Mutating a minibinder against a SpoIIAA-like protein

The target was a SpoIIAA-like protein from Hymenobacter: MILRVDSLYFQYDISLRLVRWQWHGSMDLLKFQRAFEGLADFSRQHHISKWLADTSDMPLVGFEEQVWLGEQWLPQFARLGVYKIGLVLPLKQHNALVVEHLMFDEQHYMPSSVQFFSDAAAALDWLTDSAPGIAALEQEWQANYGSDLEKPDQALLSPWPPEPVPLSSAG

The starting design was a 65-residue minibinder: MKLTEEEYQALLDRLLAEAEELAQGLDPFSADFTPEDRREHRRRREANNRVWKAIFALMRAYRLQ

Here is the predicted structure of the unmutated complex.
């Protein structure tokens, strides 16, 4: 399934408990915060357990973004049920150092299973243990995001959905 | 023993080239993707992941020396 959101190419599959995202467009602190808060909220609401985090085309992640990520976002992320991340590595060396920092200096907030990939196809195959139908997920992705032939200035992207009502526990 | 910048860059370039080579080849979404192709793709994927772990360990070791 495709969800049109600001700053991210975004795909999900509820039966696989999977989210795939890739940064799109420019970056500033507000956009970064909104995107990562939305990822956490969606993952909480839909019980997402697996992320395909495609950081290959991500803009430079600045100092303020890194500080906020570590101090504010990671503690809440660590309480989610995301246990498996396929991380498609950034092309920019600066952003590779950000990943290195997460893995060594913030490691207790990171999921138990994080693996690194040069491409999204390998990550998707690993995340799903080669489940049937993953080719359809890639076809859906390519049909919606693979060619941006129409690059309008007027993004008709909706904001992130309203924050979901918390699921009440029986008890 | 500390690495010089030249030694560090040479090691990093070698590991990056290995990662690129391991990522080439098989398309798991190809209609012609056999079970044997899948086993080879998995082998390459696992090797590529180990190379990236080594790259990050090298980057950290150089930065902290």
């Amino acid at each position: 399934m495709i969800l049109r959101v600001d700053s991210l190419y975004f795909q999900y599959d509820i039966s696989l408990r999977l989210v795939r995202w890739q940064w799109h467009g420019s970056m500033d602190l507000l956009k970064f915060q909104r995107a990562f808060e939305g990822l956490a909220d969606f993952s909480r609401q839909h019980h997402i357990s697996k992320w395909l985090a495609d950081t290959s085309d991500m803009p430079l992640v600045g100092f303020e973004e890194q500080v906020w990520l570590g101090e504010q976002w990671l503690p809440q992320f660590a309480r989610l049920g995301v246990y498996k991340i396929g991380l498609v590595l950034p092309l920019k060396q600066h952003n590779a150092l950000v990943v290195e920092h997460l893995m060594f200096d913030e490691q207790h907030y990171m999921p138990s299973s994080v693996q690194f990939f040069s491409d999204a196809a390998a990550a998707l195959d690993w995340l799903t243990d080669s489940a049937p139908g993953i080719a359809a997920l890639e076809q859906e992705w390519q049909a919606n995001y693979g060619s941006d032939l129409e690059k309008p200035d007027q993004a008709l992207l909706s904001p992130w959905p309203p924050e979901p009502v918390p699921l009440s526990s029986a008890g | 023993m500390k690495l010089t910048e030249e030694e560090y860059q040479a090691l990093l370039d070698r590991l990056l080239a290995e990662a690129e080579e391991l990522a080439q080849g098989l398309d798991p979404f190809s209609a012609d993707f056999t079970p044997e192709d899948r086993r080879e793709h998995r082998r390459r994927r696992e090797a590529n992941n180990r190379v990236w772990k080594a790259i990050f360990a090298l980057m950290r070791a150089y930065r902290l020396q």

The site centered on the target's strand residues Gln115 to Phe117. On one side lay Leu89, Ala96 and the acidic Glu100; on the other, Ala121, Ile134 and the acidic Asp125. The binder covered this surface with its second helix and the preceding loop. Below, positions up to 65 are the binder's, and higher numbers are the target's. Every structure and effect here was predicted, and none came from a binding measurement.

We begin with F29S, which was computed to be unfavorable relative to the starting design, our template until something improved on it. In the binder's loop, Phe29 had rested against the target's Ala121, Leu124, Ile134, Ala135 and Glu138. Serine made no lasting contact, probably being too small and polar for this mostly hydrophobic patch.

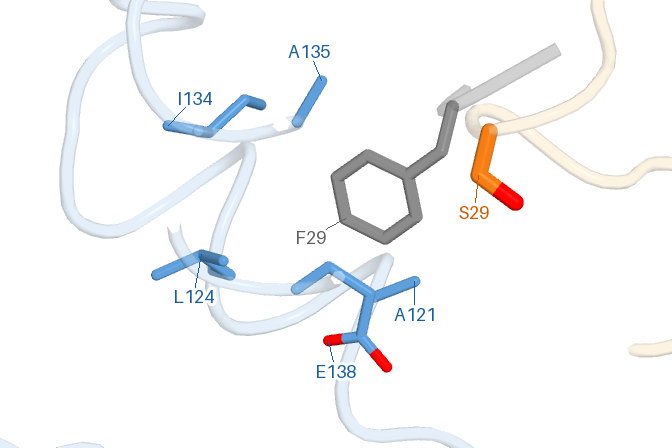
F29S, with the old side chain gray, the new one orange, and target residues including Ala121, Leu124 and Ile134 blue. Each close-up shows one of several predicted models, with close polar atoms joined by dashes; the text goes by what most predictions agree on, which may be fewer bonds.

P35D, in the second helix, left predicted stability about the same. Neither proline nor aspartate engaged the target steadily, which may explain the indifference. The template kept Pro35.

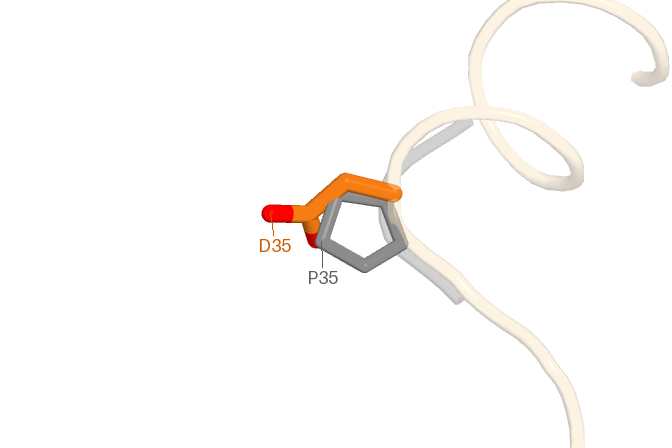
P35D, with the old binder overlaid on the new pose and no target residue near enough to draw.

A mutant combining A23Y, F29W, R60A and R63H was predicted to destabilize the complex severely, and could not be placed reliably on the target. In the template, first-helix Ala23 grazed Ser118 and Asp119, while Arg60 and Arg63 formed salt bridges to Glu100, and Arg60 also to Asp105. Lost positive charge or added bulk at 23 and 29 could have been responsible.

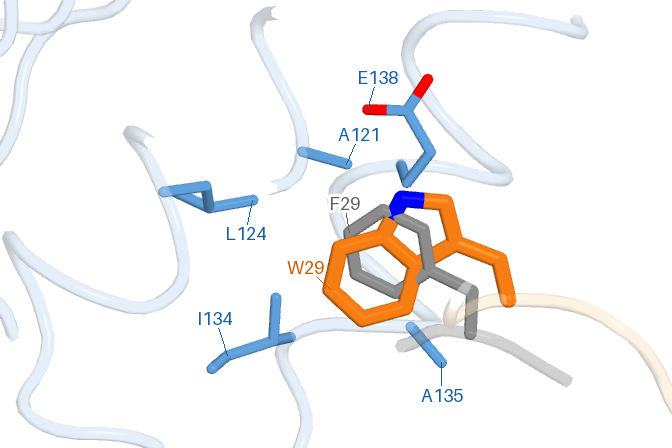
F29W beside target Ala121, Leu124, Ile134, Ala135 and Glu138.

R38M was computed to be strongly unfavorable. From the second helix, Arg38 had made a salt bridge to the target's Asp125 and a hydrogen bond to Ser130. Methionine, long but uncharged, held neither partner, suggesting that arginine's charged tip was what mattered.

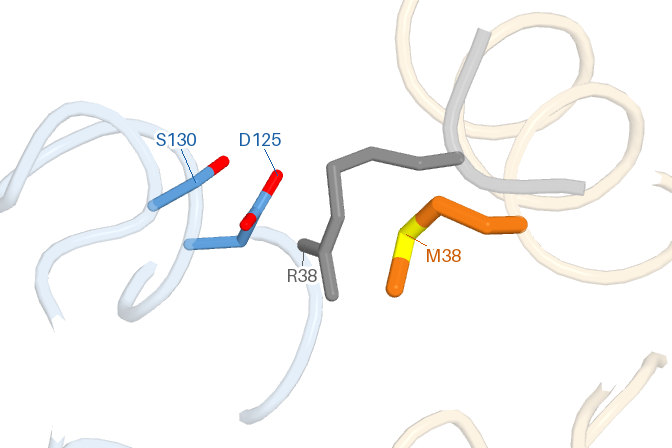
R38M with target Asp125 and Ser130.

At the same position, R38N was predicted to destabilize the complex, though less severely. Asparagine only brushed Ser130 and lost the salt bridge, while the binder's His41 came off Ala122. Polarity alone apparently could not replace arginine's reach and charge.

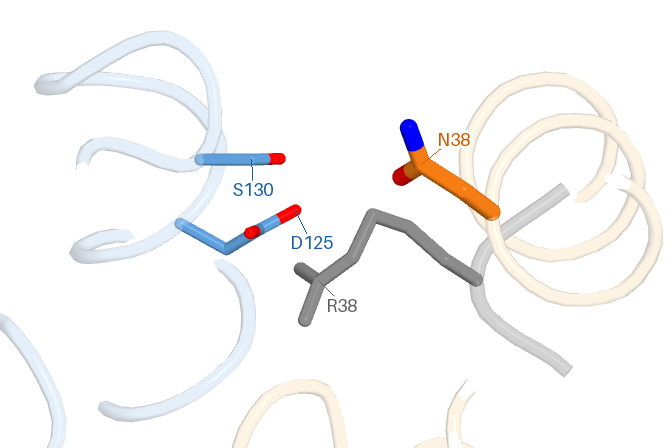
R38N with target Asp125 and Ser130.

Next came F29W, R38T, R45K and R63M together, computed to be highly unfavorable, with no dependable binding arrangement. Arg45 had lain against the target's Phe117, Ala122 and Trp126 while pairing with Asp125. Lysine retained the charge but not the flat guanidinium group, and positions 38 and 63 lost their charges entirely. No single mutation could be blamed.

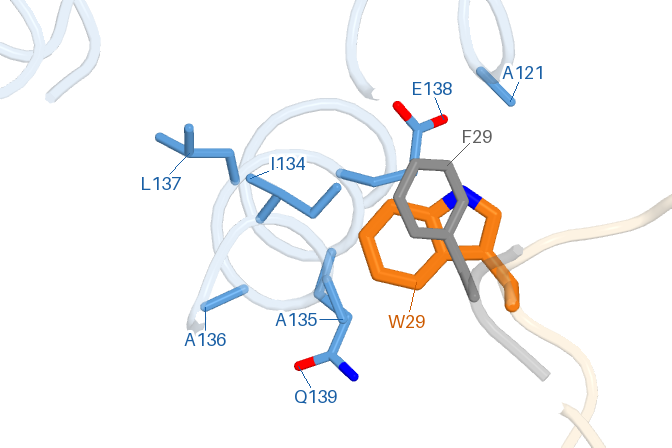
F29W overlaid on the template's pose, near target residues including Ala121, Ile134 and Glu138.

N49D was predicted to stabilize the complex, and this mutant became the template. Midway along the second helix, aspartate did what asparagine had done, lying against the target's Gln115 and hydrogen bonding to the Phe116 backbone. The binder's Asn48 gained a hydrogen bond to the Ser118 backbone, while Arg45 left Ala122. Aspartate, a strong acceptor, may have seated the helix better along the strand.

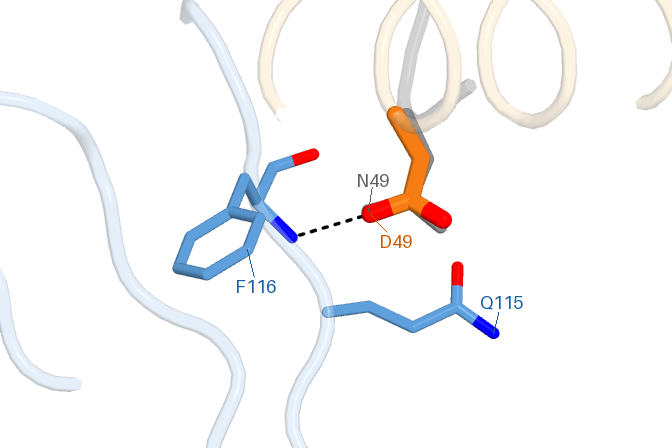
N49D with target Gln115 and Phe116.

On that template, F56H was computed to be very unfavorable. Phe56, farther along the helix, had nestled among the target's Leu89, Ala96, Val99, Glu100 and Phe116. Histidine gave no trustworthy placement; its smaller, more polar ring presumably suited this largely nonpolar surface poorly.

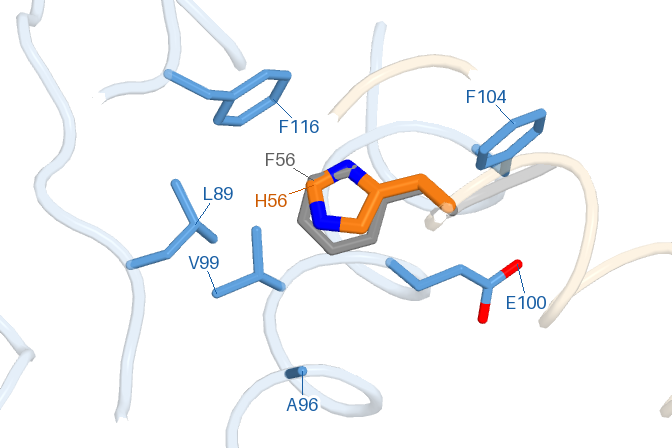
F56H overlaid on the template's pose, among target residues including Leu89, Val99 and Phe116.

A large destabilization was predicted for D49I. Isoleucine touched Gln115 and Phe117, but its side chain could not hydrogen bond to the Phe116 backbone. Elsewhere, Lys53 lost Phe116 and Arg38 lost Ser130. Covering a polar backbone group without offering it a partner was the likely cost.

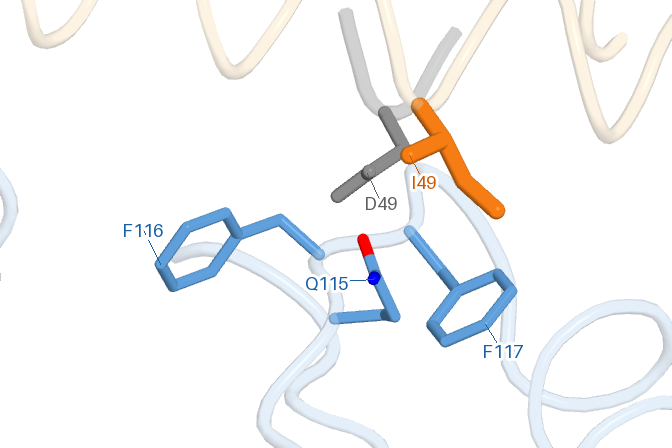
D49I with target Gln115, Phe116 and Phe117.

M59F was computed to be unfavorable. Late in the second helix, Met59 had contacted the target's Ala96 and Leu97, and phenylalanine reached Gln93 and Glu100 as well. However, Phe56 traded Ala96 for Phe104, and Arg60 stopped packing against Glu100. The ring may have gained its contacts at its neighbors' expense.

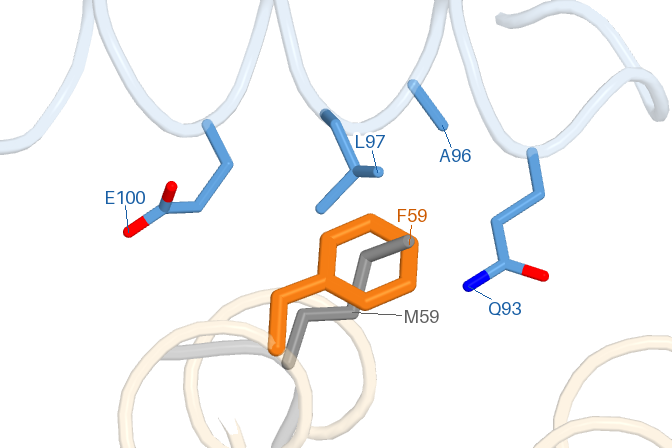
M59F with target Gln93, Ala96, Leu97 and Glu100.

In the first helix, A19M was computed to be roughly neutral and was not kept. Alanine had skimmed Ser118, whereas methionine reached the target's Leu91. Gains and losses elsewhere perhaps canceled: Trp52 picked up Gln93, for example, while Asn48 lost its bond to the Ser118 backbone.

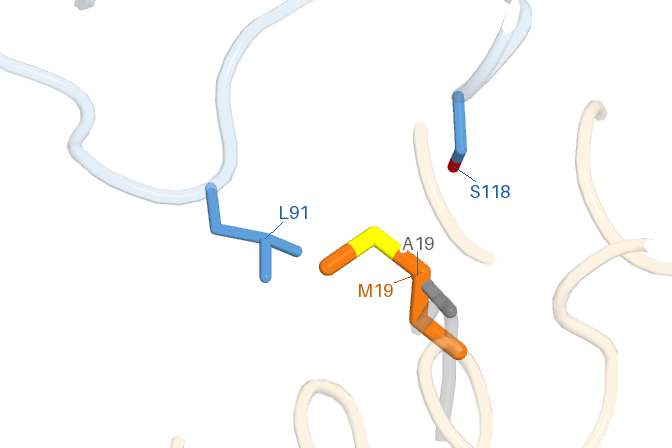
A19M with target Leu91 and Ser118.

L16Y, also in the first helix, was computed to be favorable and joined N49D in the template. Leucine had just reached Gln93, while tyrosine lightly touched the target's Pro90, Leu91, Gln93 and Ala96. The larger side chain may have covered the rim of the interface better, but such faint contacts did not fully explain the gain.

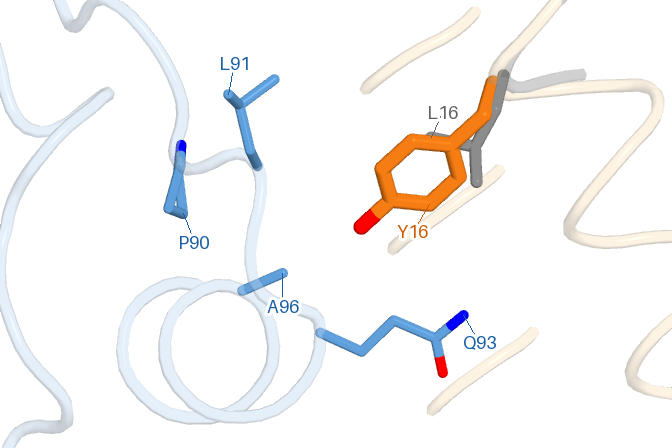
L16Y with target Pro90, Leu91, Gln93 and Ala96.

Predicted stability hardly moved with E46D. Glu46, in the second helix, had only grazed the target's Gln115, and the shorter aspartate formed a hydrogen bond to it. Such a bond may do little more than replace one to water. The template stayed unchanged.

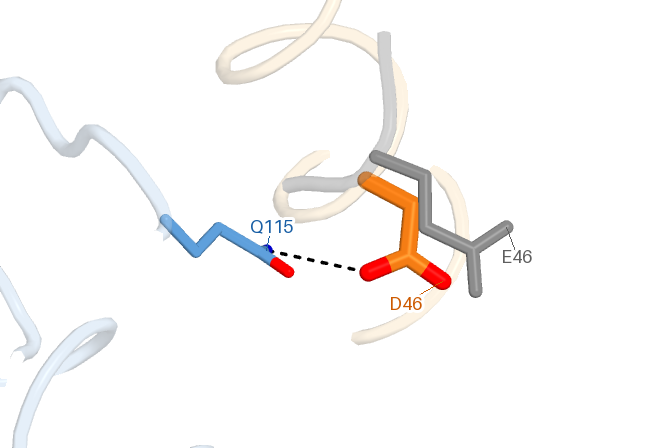
E46D with target Gln115.

Back in the loop, P28Y was predicted to destabilize the complex greatly. Proline had rested on Ala121 and Asp125. Tyrosine added Ala122, but His41 lost that same residue, and Arg38 lost its salt bridge to Asp125. The bulky ring probably displaced more useful interactions, and removing proline may also have loosened the loop.

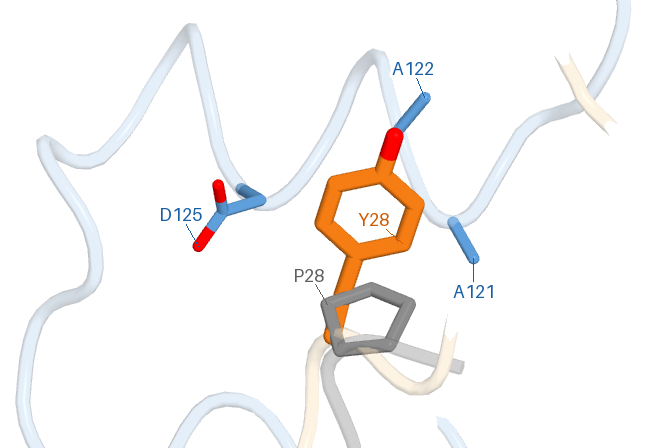
P28Y with target Ala121, Ala122 and Asp125.

M59F then returned, on the template containing Tyr16, and was computed to be about neutral. The ring met the same target residues as before, and Phe56 again lost Ala96, but this time Arg60 gave up nothing. The mutation was not adopted, though its cost seemed to depend on its surroundings.

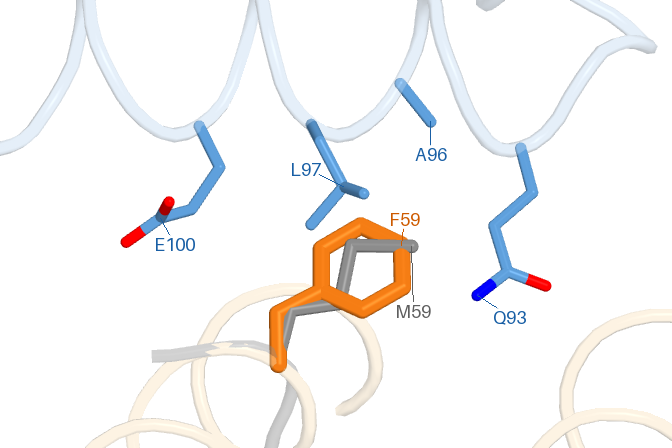
M59F beside target Gln93, Ala96, Leu97 and Glu100.

Together, F29L, E46D, M59F and L64D were predicted to stabilize the complex, and all entered the template. Leu29 kept the loop's hydrophobic contacts except Leu124, Asp46 bonded to Gln115, and Phe59 spread onto Gln93 and Glu100. Position 64, near the binder's end, had no steady contact before or after. E46D and M59F had each been neutral alone, so the gain could have come from F29L, L64D or the combination.

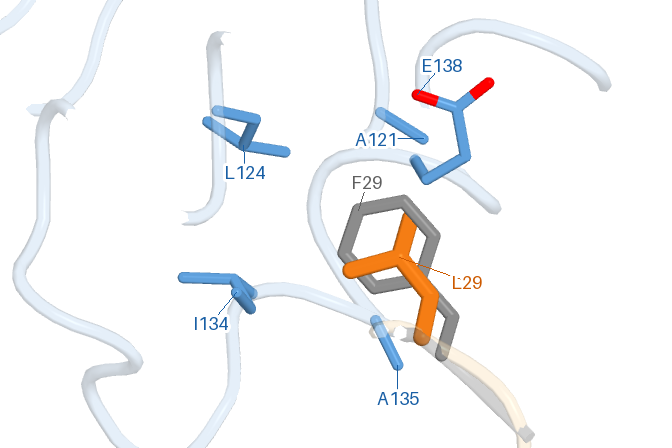
F29L with target Ala121, Leu124, Ile134, Ala135 and Glu138.

R42Q was computed to be sharply unfavorable. In this template, Arg42 on the second helix formed a salt bridge with the target's Asp129 and a hydrogen bond with Ser130. Glutamine left the binder without a reliable position, suggesting that this acidic stretch needed positive charge here too.

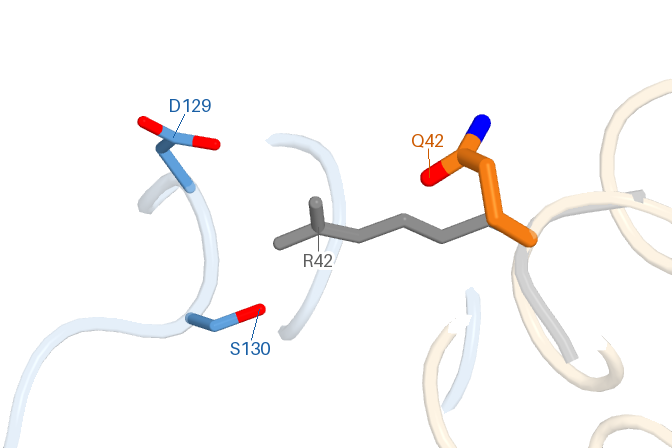
R42Q overlaid on the template's pose, with target Asp129 and Ser130.

For P28F, L29F, N48R and F59M together, the prediction was a severe destabilization, with no convincing fit to the target. Positions 29 and 59 merely regained their starting residues, so suspicion fell on the others. Phe28 resembled the earlier tyrosine, and the long Arg48 may have disrupted asparagine's hydrogen bonding to Ser118, but neither was tested alone.

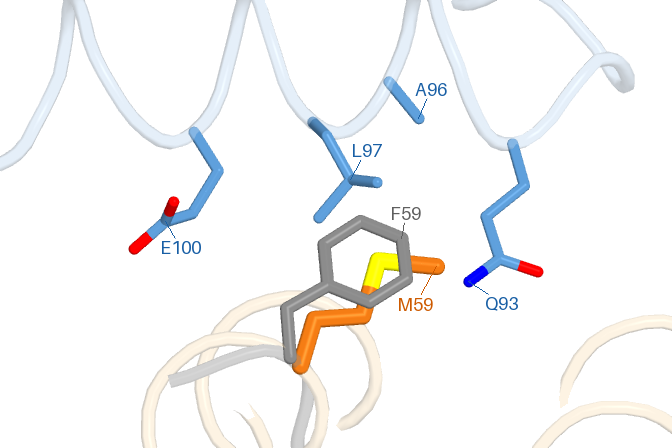
F59M overlaid on the template's pose, with target Gln93, Ala96, Leu97 and Glu100.

The reversions L29F, D49N, F59M and D64L were jointly computed to be unfavorable. Phe29 touched the same residues as leucine, Asn49 kept its backbone bond and added one to Gln115, and Leu64 stayed out of contact. Meanwhile, Met59 gave up Gln93 and Glu100, and Arg38 lost Ser130. The result agreed with the earlier benefit of Asp49 without isolating it.

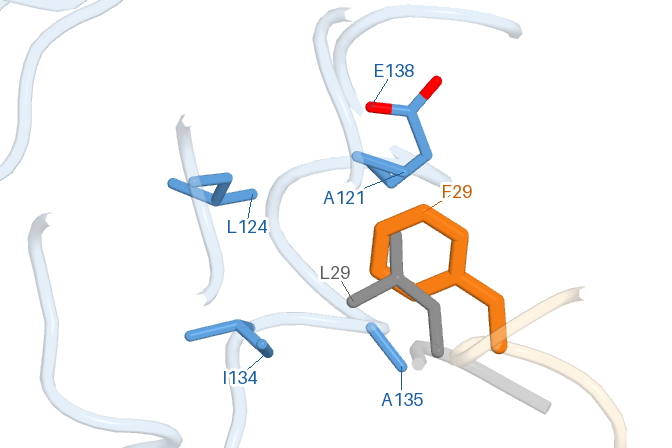
L29F with target Ala121, Leu124, Ile134, Ala135 and Glu138.

The best design therefore carried L16Y, F29L, E46D, N49D, M59F and L64D. It was computed to be far more favorable than the start, with a confidently modeled interface.

Its sequence was: MKLTEEEYQALLDRLYAEAEELAQGLDPLSADFTPEDRREHRRRRDANDRVWKAIFALFRAYRDQ

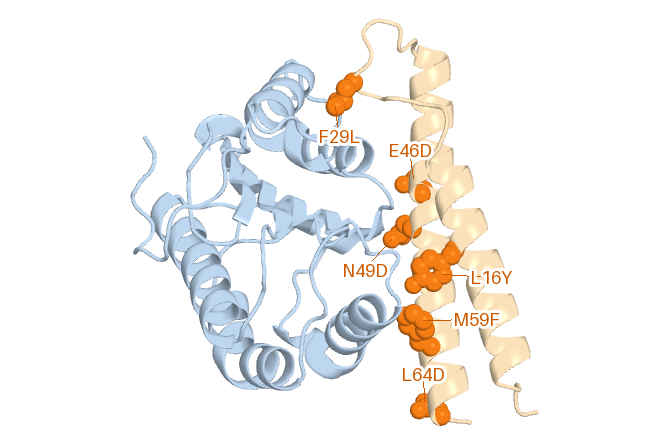
The final complex, with the target pale blue, the binder pale orange, and side chains that differ from the start as orange spheres.

What did this target want from a binder? The predictions favored a helix with arginines facing the target's acidic patches: Arg38, Arg42 and Arg45 toward Asp125 and Asp129, and Arg60 and Arg63 toward Glu100. The evidence was clearest for Arg38 and Arg42, which were mutated alone. Along the strand, they favored a short hydrogen-bond acceptor at 49, aspartate over asparagine, with Asn48 bonding to Ser118 nearby.

For nonpolar contact, the predictions favored phenylalanine at 56, alongside the never-mutated Trp52, with leucine or phenylalanine at 29 and tyrosine at 16 on the rim. Phenylalanine at 59 depended on context. They disfavored neutralizing the interface arginines, putting smaller polar residues at 29 or 56, making 49 hydrophobic, and replacing Pro28 with a bulky ring.